Target sequence, a bacterial acyltransferase: MNDLTNHRSDYKNISDFPANVQIGSNTIVMGNLAFKRFHSHRERGLIIGDNCTMDGVHFDIGEKGQVEIGDYCYFTNAVLLCELELRIGSYVVIGWNATLTDTDFHPIAPAERIADAIACSPLGKTLPRPEIVKRPVVIEDGVWIGPNATILKGVHIGAGALVEAGAMVSRDVPPRSRVMGNPAQIIGEV

Starting design, an antibody Fv: VH: EVHLQQSGPELVKPGASVKMSCKTSGYDLITYNIHWMKQSHGKSLEWIGGISPNSGYATYNQKFKVRATLTVGRSSSTAYMDLRSLTSEDSAVYYCVRIDIIRFYARDVWGAGTTVTVSS VL: DIVLTQSPGSLTVSLGQRATISCRASESNILTIIRDIHWYQQKPGQSPKLLIYRTSRLQFGIPARFNGSGSGTDFALTINPVEADDVATYFCQQTLLWLFTFGGGTKLEIK

The starting design lay across a patch of loops and short strands on the acyltransferase. Its heavy chain (HC) met the charged residues R87, E140 and D172, along with H156 and P174. Its light chain (LC) reached D50, S90, Y72 and Y91, and also A159, G160 and P175. Binder residues carry an HC or LC label, and unlabelled residues belong to the target. Numbering runs sequentially along each chain and follows no antibody scheme.

All structures and binding outcomes here were computed, and none was measured. Each trial was made on, and compared with, the best design so far, called the reference.

Trial 1 changed D to E at HC position 100, in CDR-H3, where the aspartate formed a salt bridge with R87. Predicted binding was much weaker, and the mutation was dropped. The model could not place the variant reliably, so its contacts were unknown. Glutamate keeps the charge but is one methylene longer, which suggested that the pairing with R87 depended on reach as well as charge.

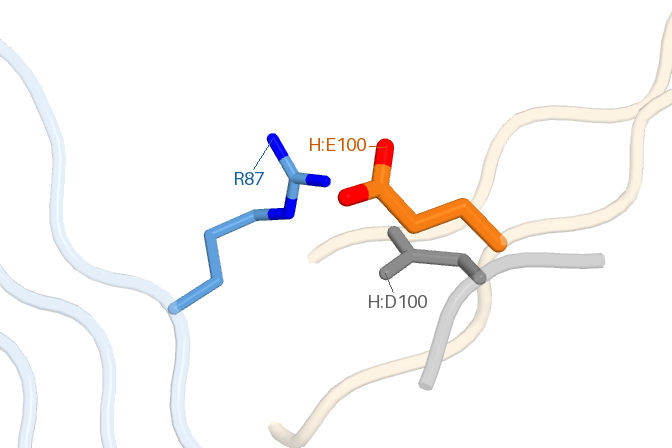
HC D to E at position 100 beside R87, with the old side chain in gray, the new one in orange and the target in blue. Each close-up shows one of several predicted models, with close polar atoms joined by dashes; some don't hold up in repeat predictions, and the text doesn't count them.

Trial 2 combined I to Y at HC position 30, I to R at HC 102, R to Y at HC 107 and R to A at LC 54. The backbone of HC I30 had hydrogen-bonded to H156, and HC I102 had rested against E68, R87 and I88. HC R107 had sat near the like charge of R87, while LC R54 had hydrogen-bonded to S90 and Y91. By the model, this variant was far less likely to bind, and it was set aside. No dependable structure emerged. Placing an arginine near R87 and removing the hydrogen-bonding side chain at LC 54 were both plausible costs, but neither was tested alone.

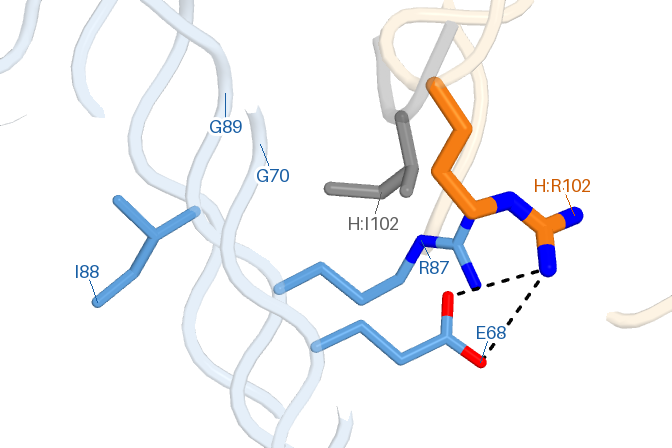
HC I to R at position 102, with E68, R87, I88 and G89.

In trial 3, T became Y at HC position 31, in CDR-H1. The threonine had touched P136 and made a backbone hydrogen bond to R87. Predicted binding weakened, so threonine stayed. The tyrosine hydrogen-bonded to E85 and lay against E85 and R87, but HC I30 and HC N54 lost hold of H156, and HC N54 lost its bond to D172. The large ring probably gained its contacts by displacing the neighbouring loops.

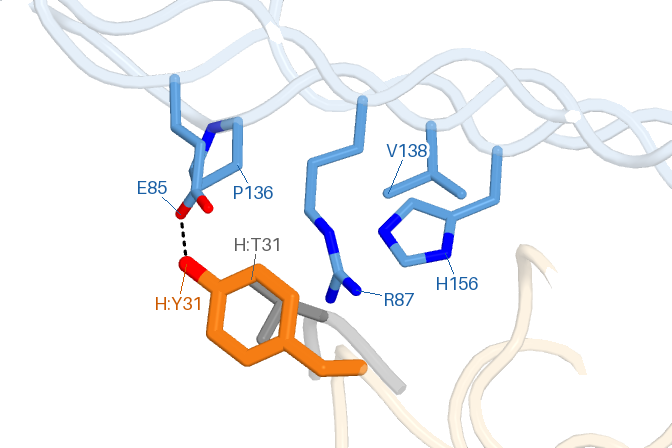
HC T to Y at position 31, among E85, R87, P136, V138 and H156.

Trial 4 changed I to V, T to I and Y to S at HC positions 30, 31 and 32, together with R to K at LC 54. The original HC residues had contacted H156, P136 and R87, and LC R54 had bonded to S90 and Y91. The result was much weaker predicted binding, and the starting design remained the reference. The variant's position on the target was uncertain. Serine cannot cover R87 as a ring can, and lysine offers fewer hydrogen-bonding options than arginine, but the loss could not be assigned to any one mutation.

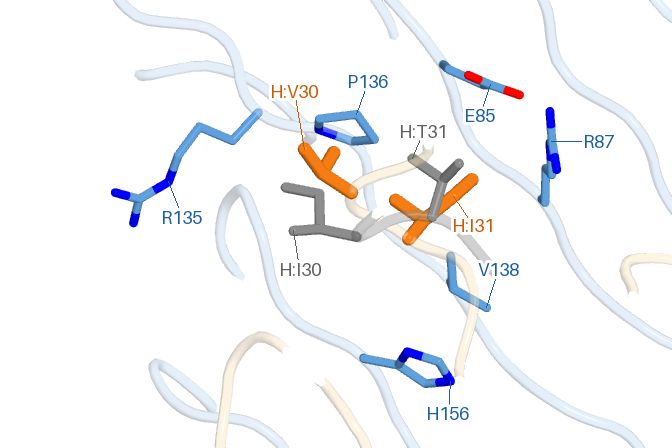
HC I to V at position 30 and T to I at position 31, near E85, R87, P136 and H156.

Trial 5 replaced I with P at HC position 101, where the isoleucine had leaned on E140. The model rated this design more likely to bind, and it became the reference. Proline kept the contact with E140 and added V138, although the backbone bond from HC S55 to D172 disappeared. Its compact ring may have fitted the strand surface well while restraining CDR-H3 in a useful shape.

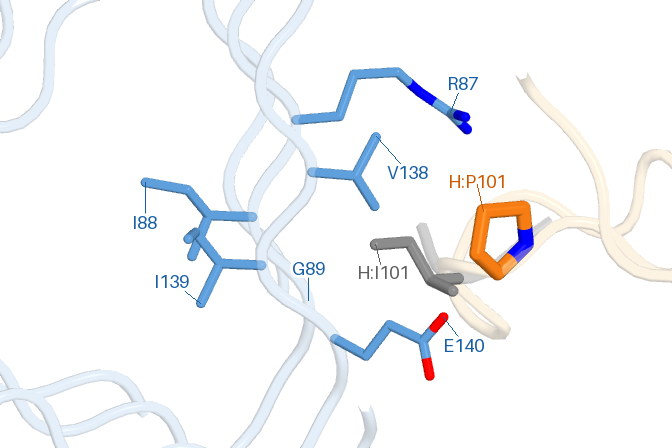
HC I to P at position 101, with R87, V138, I139 and E140.

Trial 6 changed S to D at HC position 52, a CDR-H2 residue with no consistent target contact. Predicted binding became much weaker, and the mutation was discarded. The aspartate lay close to D172, and HC P101 no longer touched V138. Repulsion between the carboxylates was the likely cause.

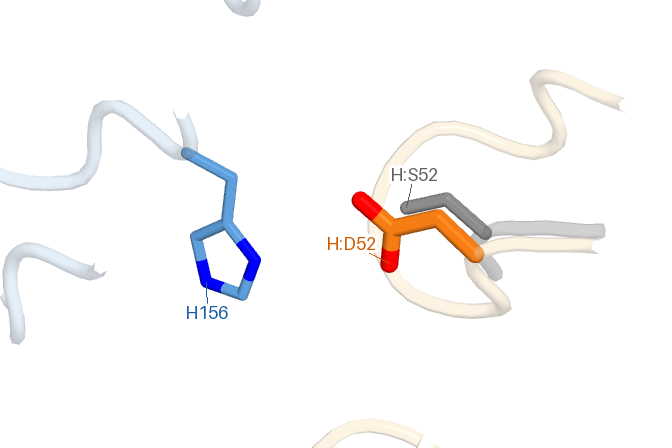
HC S to D at position 52, shown with H156.

Trial 7 introduced N to H at HC position 33, N to K at HC 54, Y to F at HC 57 and I to L at LC 33. In the reference, HC N33 hydrogen-bonded to E140, and HC N54 touched H156 and hydrogen-bonded to D172. HC Y57 lay on P174, and LC I33 had no lasting contact. Predicted binding was stronger, and all four mutations were carried forward in a new reference.

HC H33 preserved the bond to E140. HC K54 formed a salt bridge with D172, bonded to the backbone of G154 and stayed against H156. HC F57 spread over V173, P174 and P175, while LC L33 only grazed Y91. Elsewhere, HC I102 gained V138 and E140, and LC D36 bonded to Y91, whereas HC P101 lost V138 and LC L97 lost A159 and G160. Charge pairing and broader nonpolar contact could each have helped, but the trial did not separate them.

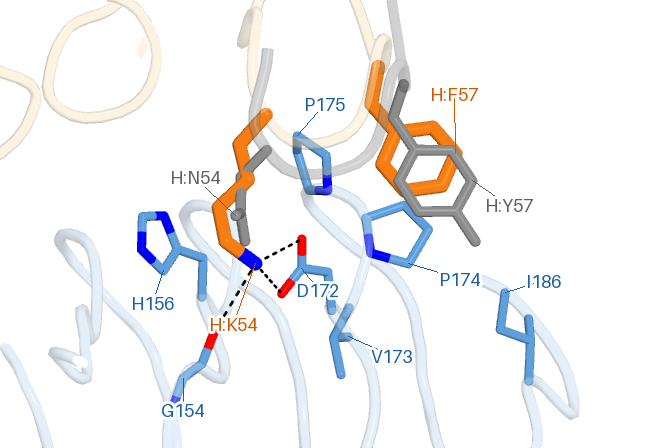
HC N to K at position 54 and Y to F at position 57, with G154, H156, D172, V173, P174 and P175.

Trial 8 changed S to H at HC position 52, K back to N at HC 54, P to T at HC 101 and D to N at LC 36. HC S52 had made no regular contact, but HC K54 had engaged G154, H156 and D172, HC P101 had touched E140, and LC D36 had bonded to Y91. The variant was far less likely to bind, by the model, and was not kept. It yielded no trustworthy arrangement. Giving up the charge opposite D172 and the proline in CDR-H3 may have contributed, though the other mutations could also have been responsible.

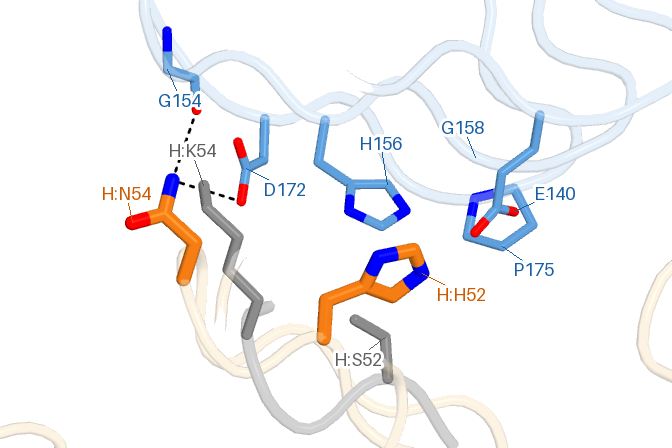
HC K to N at position 54 and S to H at position 52, near E140, G154, H156 and D172.

Trial 9 returned to S to D at HC position 52, now with HC K54 nearby. The serine again had no consistent partner on the target. Predicted binding was weaker, and serine was retained. As before, the aspartate sat near D172. The penalty was smaller in this background, but its recurrence supported charge repulsion as the explanation.

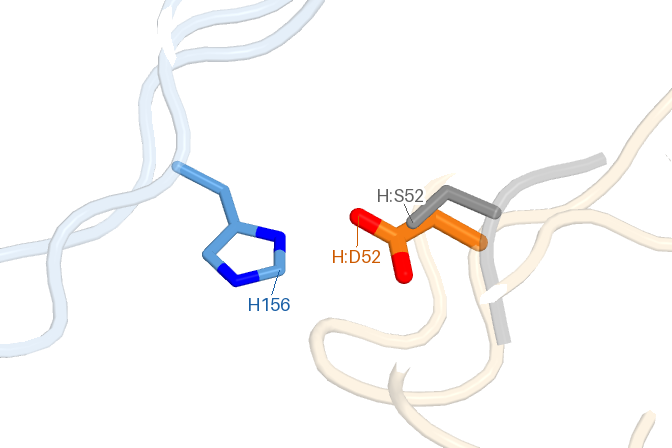
HC S to D at position 52 in the design carrying HC K54, shown with H156.

In trial 10, F became L at HC position 57, where the ring had covered V173, P174 and P175. The model made binding far less likely, so phenylalanine stayed. Of that stretch, leucine reached only P174. HC F104 picked up a contact with D71, and LC D36 came near the like charge of D141. Hydrophobicity alone seemed insufficient here, perhaps because a flat aromatic face stacks against prolines better than a branched chain does.

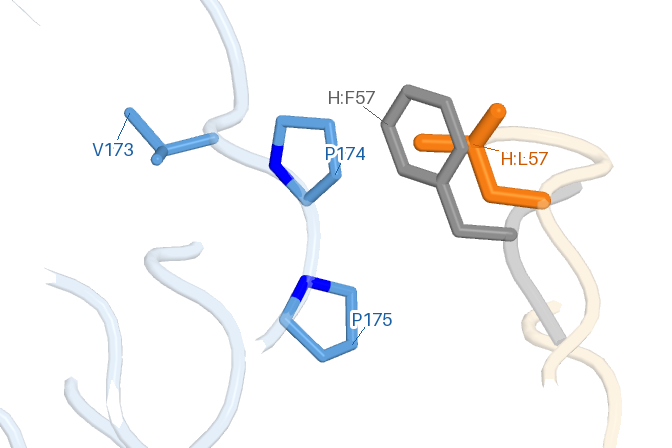
HC F to L at position 57, over V173, P174 and P175.

Trial 11 combined S to Y at HC position 55, P to S at HC 101, Y to Q at HC 105 and L to F at LC 96. HC S55 had only brushed D172, as LC L96 had Y91. HC P101 had rested on E140, and HC Y105 had lacked a stable contact. Predicted binding was much weaker, leaving the reference unchanged.

The antibody shifted on the target. HC Y55 met R171 and D172, and HC S101 hydrogen-bonded to E140, while HC Q105 and LC F96 found no lasting partner. LC L97 regained A159 and G160, and LC W98 bonded to E140, but HC K54 left H156 and LC D36 lost Y91. The new contacts apparently did not make up for the disturbed fit, and no single mutation could be blamed.

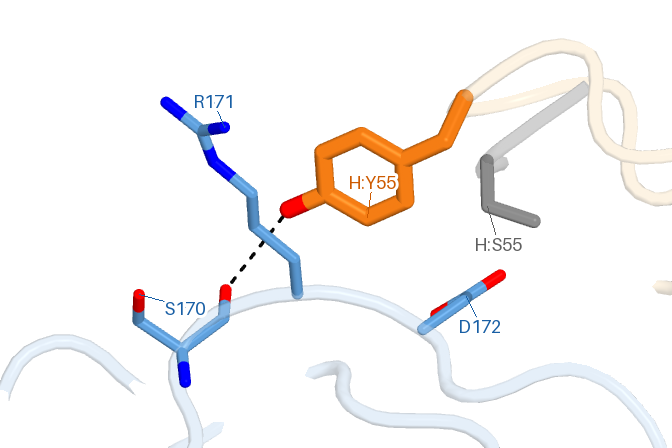
HC S to Y at position 55 near S170, R171 and D172, with the old binder laid onto the new pose.

Trial 12 changed K to R at HC position 54. The lysine had bonded to the G154 backbone, touched H156 and paired with D172. By the model, the variant was much less likely to bind, and lysine was kept. Arginine preserved all these interactions and added a hydrogen bond to H156, although the bond from LC D36 to Y91 was lost. The local contacts did not explain so large a drop.

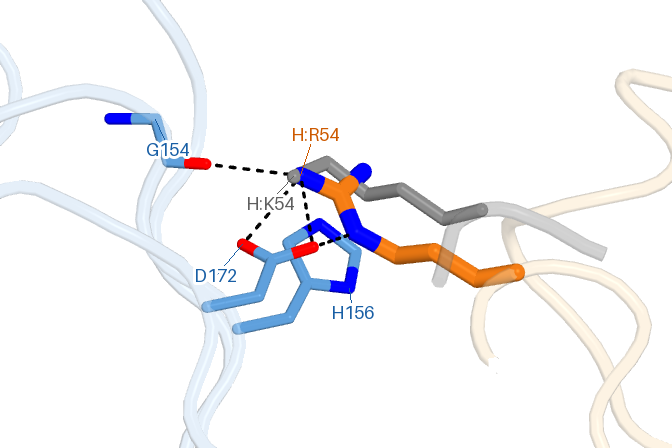
HC K to R at position 54, with G154, H156 and D172.

Trial 13 replaced I with Y at HC position 102, where the isoleucine nestled among R87, I88, G89, V138 and E140. Much weaker predicted binding followed, and the mutation was dropped. The model found no reliable placement for the antibody. The closely surrounded site probably lacked room for a longer side chain with a polar end, which would also fit the arginine variant in trial 2.

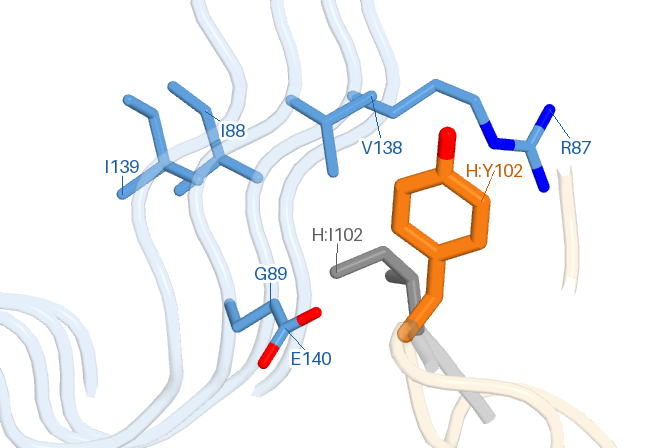
HC I to Y at position 102, among R87, I88, G89, V138 and E140.

Trial 14 changed T to F at HC position 59, a CDR-H2 residue that touched P175. The design was less likely to bind, by the model, and threonine remained. Phenylalanine still contacted only P175. LC L97 gained G160, but HC I102 lost E140, so the extra bulk may have nudged the interface without finding a new partner of its own.

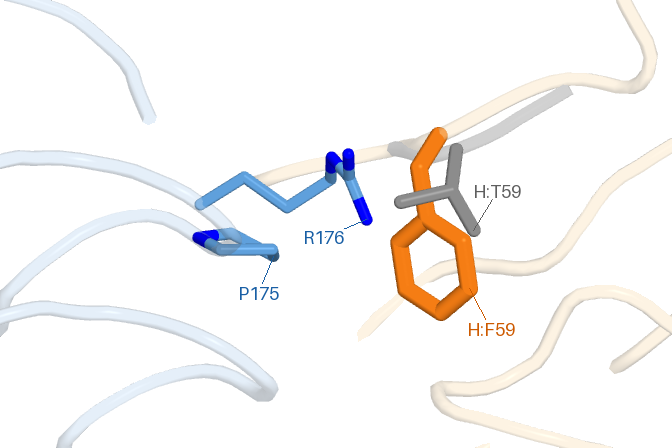
HC T to F at position 59, beside P175 and R176.

In trial 15, P became Q at HC position 101, where the proline lay against E140. Predicted binding was weaker, and the reference stood. Glutamine touched V138 and hydrogen-bonded to H156, while LC I34 gained Y72 and LC W98 gained P175. However, HC F57 lost P175 and HC I102 lost E140. Since proline outperformed both isoleucine and glutamine in single mutations, loop restraint may have mattered more here than additional contacts.

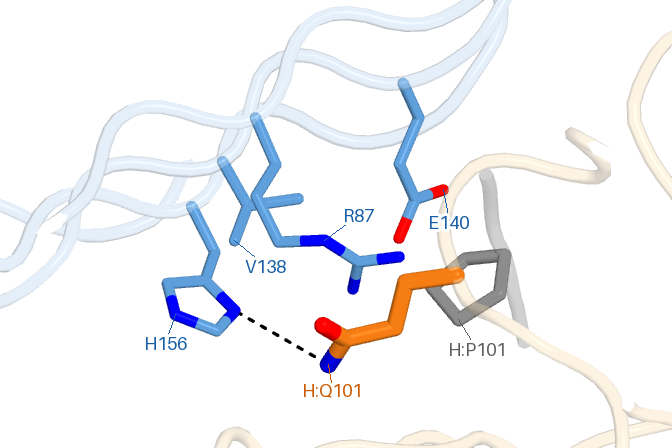
HC P to Q at position 101, with R87, V138, E140 and H156.

The best design overall came from trial 7 and carried H33, K54, F57 and P101 in the HC, with L33 in the LC. Its predicted binding was much stronger than that of the starting design, although the modelled interface was only moderately confident.

Final design: VH: EVHLQQSGPELVKPGASVKMSCKTSGYDLITYHIHWMKQSHGKSLEWIGGISPKSGFATYNQKFKVRATLTVGRSSSTAYMDLRSLTSEDSAVYYCVRIDPIRFYARDVWGAGTTVTVSS VL: DIVLTQSPGSLTVSLGQRATISCRASESNILTLIRDIHWYQQKPGQSPKLLIYRTSRLQFGIPARFNGSGSGTDFALTINPVEADDVATYFCQQTLLWLFTFGGGTKLEIK

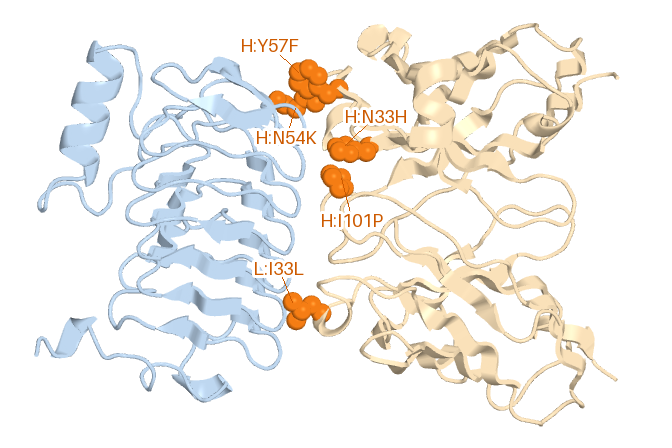
The whole final complex, with the target in pale blue, the binder in pale orange and side chains that differ from the start as orange spheres.

Taken together, the predictions favored a closely fitted CDR-H3, with a short acid at HC 100 facing R87, proline at HC 101 beside E140, and isoleucine at HC 102 between the R87 and V138 segments. In CDR-H2 they favored lysine over arginine at HC 54 opposite D172, and an aromatic ring at HC 57 across V173 to P175. A hydrogen-bonding side chain at HC 33 served E140. In the LC, R54 and R57 paired with the acidic patch of D50 and D71, D36 bonded to Y91, R35 lay on Y72, and W98 covered D141, G142, A159 and G160, though none of these was tested singly. The predictions argued against an acid at HC 52 near D172, a longer acid at HC 100, leucine at HC 57, and bulky rings at HC 31, 59 or 102.